Q: The target is the ribonuclease toxin immunity protein CdiI from Paracoccus: MRNRIELPDSMYPIQSFFNSLRERDFLDALDSFAQGCGFSIEGASCSFPVNLSEDLGGREDQYGYIEFWTYSGNQEVRVSFPDFMTFLGTAADNEIAYDPKMQSRIEEKMLAISEKVKGMEDRYRKAHGVIT

The starting binder is: MSEATAREILRHARRIAFEVARSSKAPVTEGSKEVELENGARYRIFYTVIRLSDDDPPAYQGRARAELLEPAPPQ

The predicted pose of the binder on its target:
């Protein structure tokens, strides 16, 4: 367990997810996010639109959010795609501060994730008639 | 199926995936479990839990689907 992010109690599933990841698991979670997929560990999960579509039905592009869940209290929090990138960015910065030798590896994955998440947001907006 | 029912089933599926990942070292675990919803309806959840690491705790990925066994009793 590593302090990557500190959030209010109302956002506990986000804090629980990022702070429950060990070093290897953090990198593995980033790899999964870069593939457009969520990740689960230790009674915490981060579900992307593809996971929500599989679990709840419907099309991927009808989900305009990423969902964090924690086993403790059976809590969920949904976040917008920009807010997800903000939380992930905070966690990644703190991981780099903890282990500076990982900086280039983490930054490379963050670029890939940013591209994937932007694509999800664009598909959601297009499916819902948002003019940009 | 209503969104409220789908959400309740998802909560059970997430709990089951966590419990399976804790109790099984197998790379892939498949099975089913009966659950009862708050309104008394009964479902069978068919799950697949893919273990992504040999660590403790493991990283994992869960998938599930559900079939209605018995509808909610009359009020």
């Amino acid at each position: 367990m590593r302090n990557r992010i500190e959030l209010p109690d109302s956002m506990y599933p986000i804090q629980s997810f990022f702070n429950s990841l060990r070093e290897r698991d953090f990198l593995d979670a980033l790899d999964s996010f870069a593939q457009g997929c969520g990740f689960s560990i230790e009674g915490a999960s981060c579900s992307f639109p593809v996971n929500l579509s599989e679990d709840l039905g419907g099309r991927e592009d009808q989900y305009g959010y990423i969902e964090f869940w924690t086993y403790s209290g059976n809590q969920e929090v949904r976040v917008s795609f920009p807010d997800f990138m903000t939380f992930l960015g905070t966690a990644a910065d703190n991981e780099i501060a903890y282990d500076p030798k990982m900086q280039s590896r983490i930054e490379e994955k963050m670029l890939a994730i940013s591209e994937k998440v932007k694509g999800m947001e664009d598909r959601y907006r297009k499916a819902h008639g948002v003019i940009t | 199926m209503s969104e409220a029912t789908a959400r309740e089933i998802l909560r059970h599926a997430r709990r089951i995936a966590f419990e399976v990942a804790r109790s099984s070292k197998a790379p892939v675990t498949e099975g089913s479990k009966e659950v009862e919803l708050e309104n008394g309806a009964r479902y069978r959840i068919f799950y697949t839990v893919i273990r992504l690491s040999d660590d403790d705790p493991p990283a994992y990925q869960g998938r599930a689907r559900a079939e209605l066994l018995e509808p909610a009793p009359p009020q």

A: Every structure and binding outcome discussed here is a computational prediction, not a measurement.

Q: What does D56→P do in the binder's loop?

A: It is predicted to be neutral. Proline keeps aspartate's backbone hydrogen bond to target R22, suggesting that the acidic side chain is dispensable. Binder D55 loses its salt bridge to R22, while binder P57 gains packing against target I41. The starting design remains the reference.

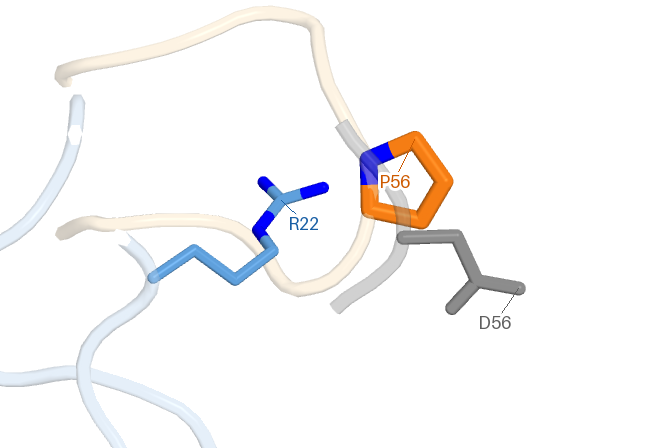
Binder D56→P beside target R22, with the old side chain gray, the new one orange and target residues blue. Here and below, any dashes link polar atoms that lie close in one sampled model; the text counts only contacts that most of the models share.

Q: How about L10→E in the first helix, P57→D in the loop and Y60→F in the third strand?

A: This candidate is predicted to bind far worse, with no reliable placement on the target. In the reference, L10 rests against target D55 and L56, P57 against E42, and Y60 against S40 and I41. New negative charges near those acids may be repelled, but no single change can be blamed.

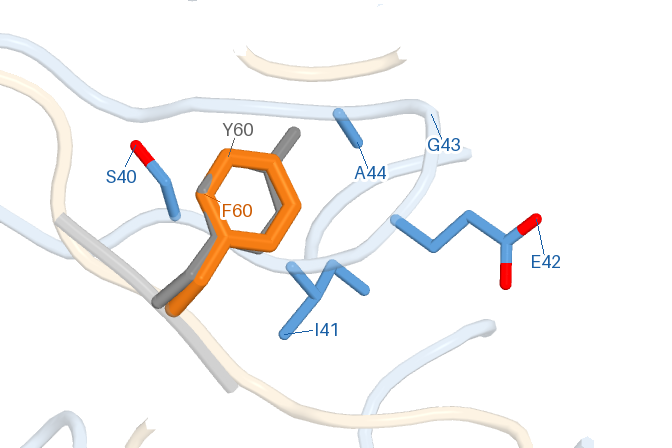
Binder Y60→F with target S40, I41, E42 and G43.

Q: And D56→E with A59→L, in the third strand?

A: Predicted affinity is much lower, and the binding geometry becomes uncertain. Position 56 accepts proline, so suspicion leans toward leucine crowding the spot where A59 meets target F39, though neither change is tested alone.

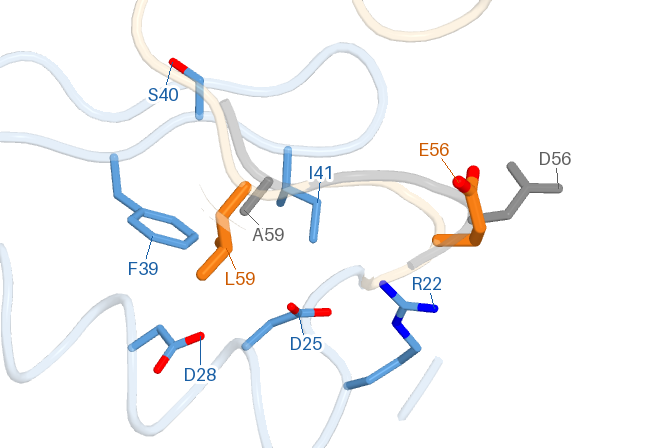
Binder A59→L and D56→E laid onto the earlier design's pose, near target R22, D25 and F39.

Q: What happens with R11→H and R14→A in the first helix?

A: Together they are predicted to be very harmful, leaving no dependable model of the complex. Reference R11 forms a salt bridge with target E76. R14 forms one with E67, hydrogen-bonds to S47 and lies against W69. The replacements probably lack the reach and charge this acidic surface calls for.

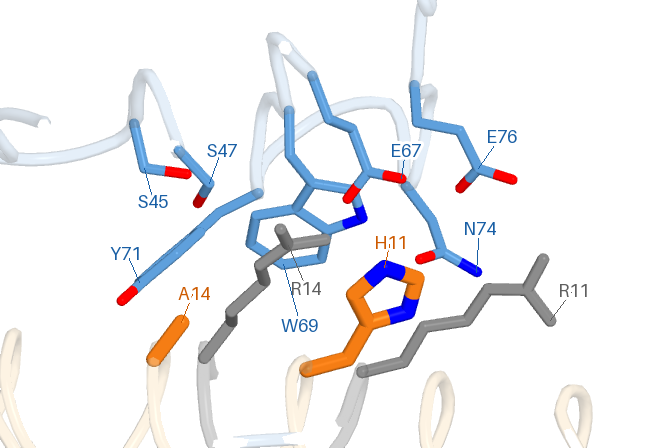
Binder R14→A and R11→H with target S47, E67, W69 and E76.

Q: What about R15→I, in the same helix?

A: It is predicted to strengthen binding. Both side chains lean on target Y71, so the contacts leave the gain unexplained, although this arginine has no salt bridge to lose. The candidate becomes the reference.

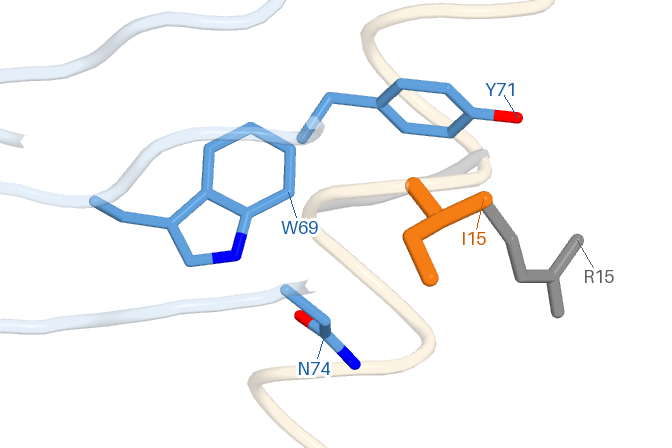
Binder R15→I with target W69, Y71 and N74.

Q: Suppose D56→P and P58→V in the loop are combined with Q61→H in the third strand?

A: The combination is predicted to be beneficial, and all three carry forward. Proline 58 only grazes the target and has no backbone NH to donate, whereas valine pairs its backbone with target E42. H61 settles against target F39, as does binder L52. The new backbone pairing is a plausible cause, but it is not isolated.

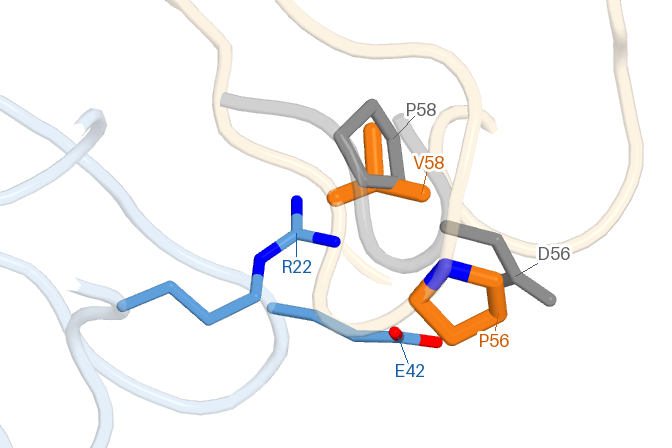
Binder P58→V and D56→P with target R22 and E42.

Q: How does L10→I with Y60→H fare?

A: Predicted affinity is about the same, so the reference stands. I10 touches target D55 but no longer L56. H60 preserves tyrosine's backbone pairing with target S40 and its packing on S40 and I41, adding a hydrogen bond to the I41 backbone. Either ring seems to serve.

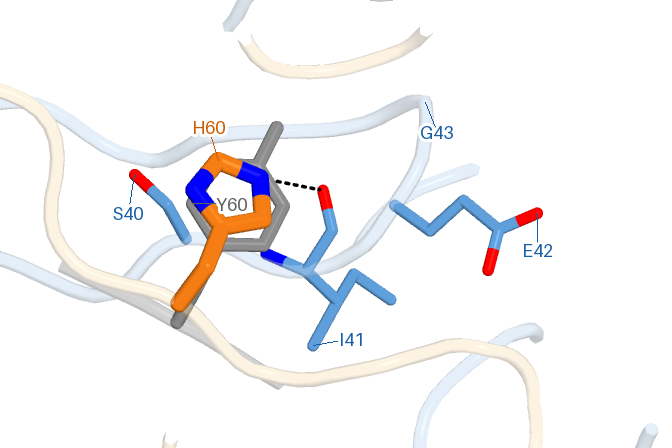
Binder Y60→H with target S40, I41, E42 and G43.

Q: And V58→I?

A: It is predicted to be harmless, though no improvement, and valine stays. The backbone hydrogen bonds to target E42 persist, and the extra carbon appears to add little.

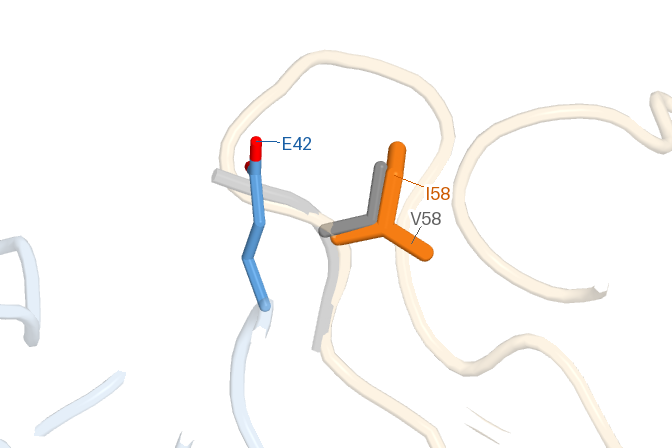
Binder V58→I beside target E42.

Q: What follows from R7→D and R14→V in the first helix?

A: They are predicted to weaken binding sharply, and no convincing docked arrangement emerges. Both reference arginines form salt bridges with target E67. Aspartate reverses one charge, while valine removes the other and cannot hydrogen-bond to target S47 through its side chain. Losing that complementarity is the likely cause.

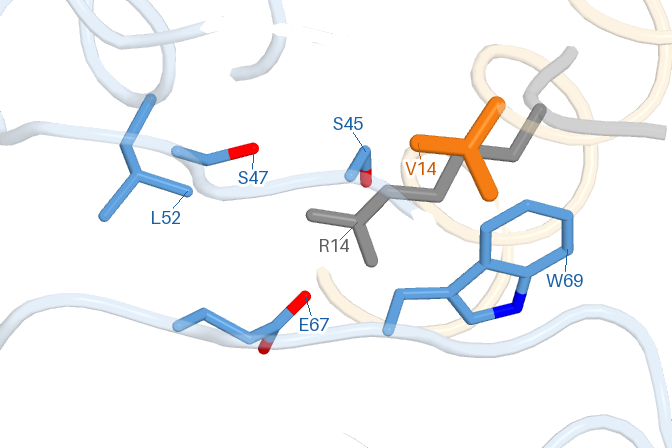
Binder R14→V with target S47, E67 and W69.

Q: What of L10→A and V58→P, with K33→V in the first strand?

A: This candidate is predicted to bind much worse. Alanine gives up leucine's packing on target D55 and barely reaches L56, and proline forfeits the backbone bonds to target E42. Position 33 makes no lasting contact either way. The two interface losses probably matter, though their shares are unknown.

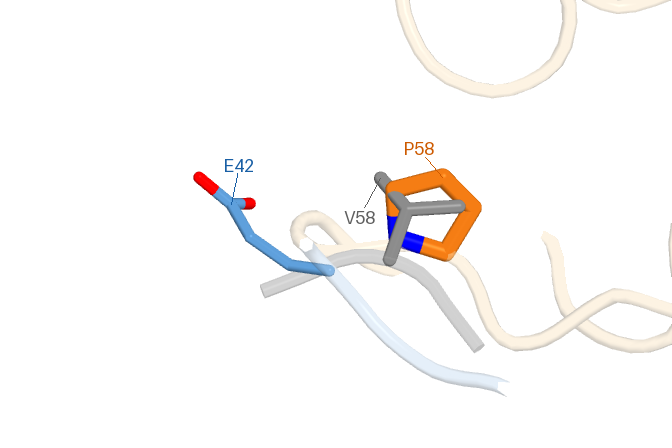
Binder V58→P beside target E42.

Q: Next, I15→S with A64→S in the third strand?

A: The pair is predicted to be neutral and is not kept. S15 still touches target Y71, and position 64 only brushes target E54 and D55, before and after. The earlier gain at 15 may therefore owe more to removing arginine than to adding a hydrophobic group.

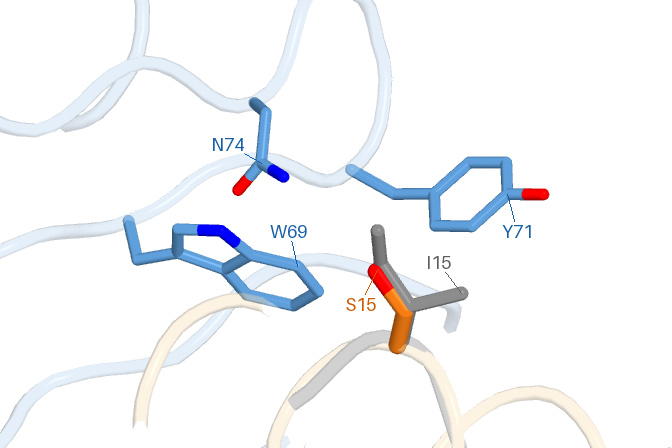
Binder I15→S with target W69, Y71 and N74.

Q: What about L10→R with G62→S, also in the third strand?

A: Predicted affinity is higher, and this becomes the reference. R10 keeps leucine's contact with target L56, adds target L52 and forms a salt bridge with E67, despite the nearby positive charge of target R78. Binder R7 switches from E67 to E76, and binder E3 pairs with R78. Arginine's long stem and charged tip seem to suit this mixed patch. Position 62 has no steady target contact, but serine could contribute indirectly.

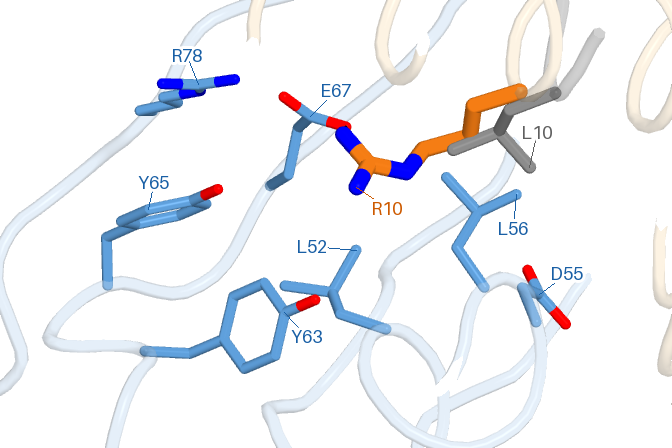
Binder L10→R with target L52, L56, E67 and R78.

Q: How do the binder loop changes L52→F and V58→L turn out?

A: They are predicted to be strongly deleterious. F52 still meets target F39, and L58 keeps the backbone bonds to target E42 but stops packing against it. Binder R22 also loses E42, and binder P57 loses its hydrogen bond to target R22. The loop may sit less well, though these modest shifts hardly explain so large a drop.

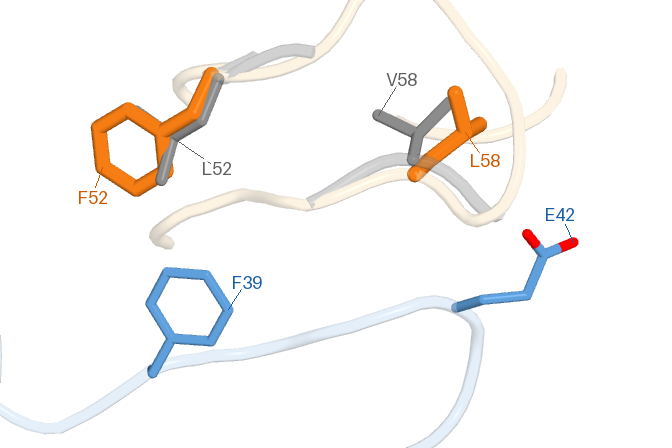
Binder V58→L and L52→F with target F39 and E42.

Q: And R11→Q in the first helix?

A: It is predicted to leave binding essentially unchanged, and arginine stays. Glutamine still rests on target N74 and replaces the salt bridge to E76 with a hydrogen bond. Charge here seems optional, perhaps because binder R7 also engages E76.

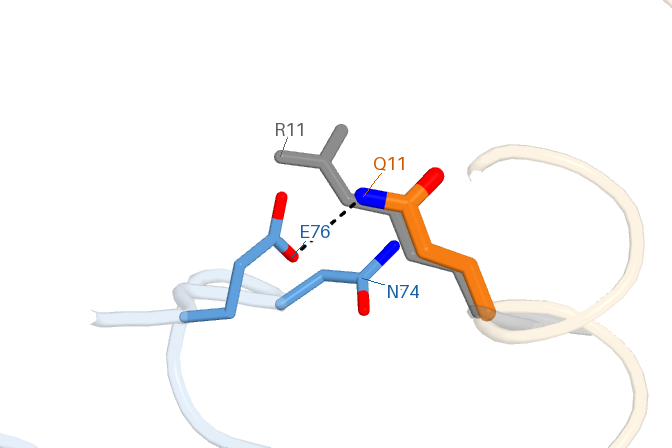
Binder R11→Q with target N74 and E76.

Q: What does V58→H with A59→L do?

A: Predicted affinity falls steeply. Yet H58 keeps the backbone bonds and adds a side-chain hydrogen bond to target E42, while L59 extends beyond target F39 to D25 and I41. The contacts do not account for the loss. Both candidates carrying L59 fare badly, hinting that bulk there is unwelcome.

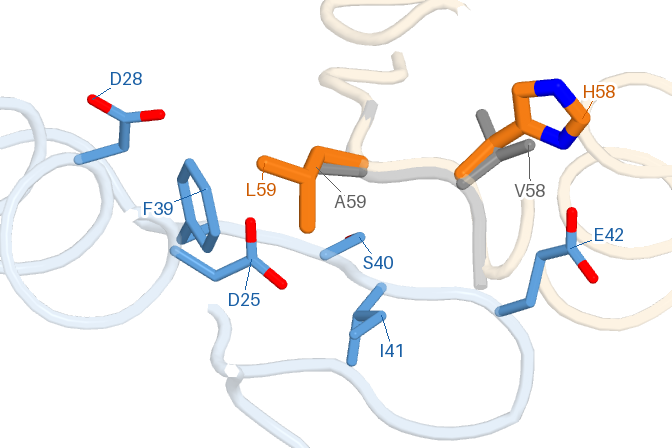
Binder A59→L and V58→H with target D25, F39, I41 and E42.

Q: And A59→K by itself?

A: It is predicted to weaken binding, even though lysine forms salt bridges with target D25 and D28 and packs on F39 and I41. Elsewhere, binder R10 loses target L56, binder R22 loses E42, and binder L52 loses F39. A long side chain may nudge the binder out of place, which would also fit the leucine results.

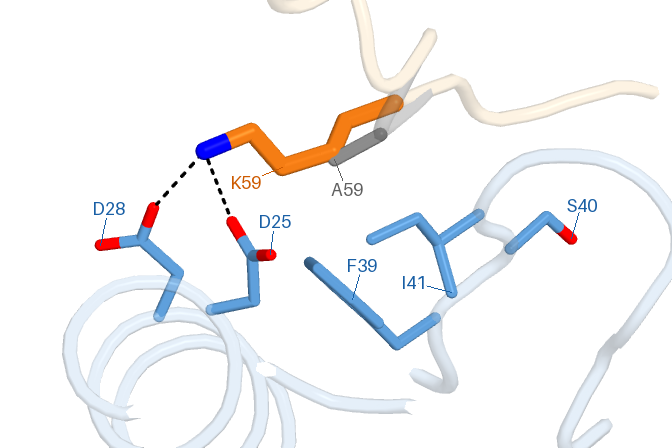
Binder A59→K with target D25, D28, F39 and I41.

Q: What about M1→L at the binder's N-terminus, together with R7→E and V58→Q?

A: This candidate is predicted to bind worse. E7 trades arginine's salt bridge with target E76 for one with R78. Q58 retains valine's contacts with target E42, L1 loses a faint touch on target L56, and binder H61 leaves F39. Reversing a charge on this largely acidic face may be the cost, but that is not isolated.

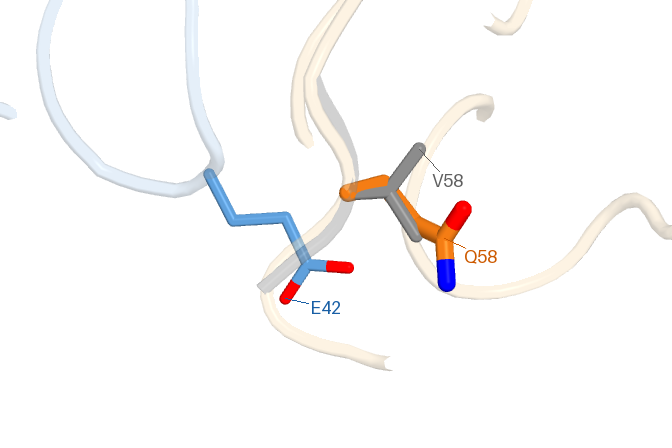
Binder V58→Q beside target E42.

Q: Which design comes out best overall?

A: The reference carrying L10→R, R15→I, D56→P, P58→V, Q61→H and G62→S. It is predicted to bind far better than the start, with a confidently modelled interface.

Its sequence is: MSEATAREIRRHARIIAFEVARSSKAPVTEGSKEVELENGARYRIFYTVIRLSDDPPVAYHSRARAELLEPAPPQ

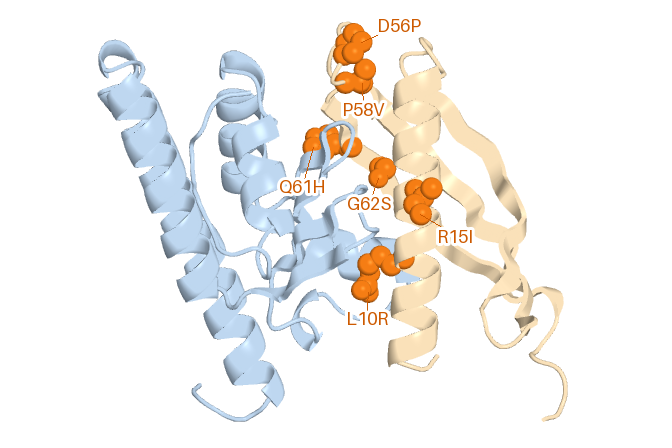
The whole final complex, with the target pale blue, the binder pale orange and side chains that differ from the start as orange spheres.

Q: What does this target want from a binder?

A: The predictions favor a positively charged helix face alongside a loop and strand that pair with the target's backbone. On the helix, they favor arginines at binder positions 7, 10 and 14, facing target E76 and E67, with E3 opposite target R78. Position 11 accepts arginine or glutamine. Binder F18 lies against target E42, G43 and Y71, though no candidate varies it. Beside it, position 15 does better with isoleucine than arginine, and tolerates serine.

In the loop and strand, the predictions favor valine or isoleucine at 58, with a free backbone NH for target E42, and tyrosine or histidine at 60, paired with target S40. Binder L52, a small A59 and H61 gather around target F39.

They disfavor long side chains at 59, even when these add salt bridges. On the evidence of combined changes only, they also disfavor acids at 7 or 10, loss of R14, proline at 58, and phenylalanine at 52 alongside leucine at 58.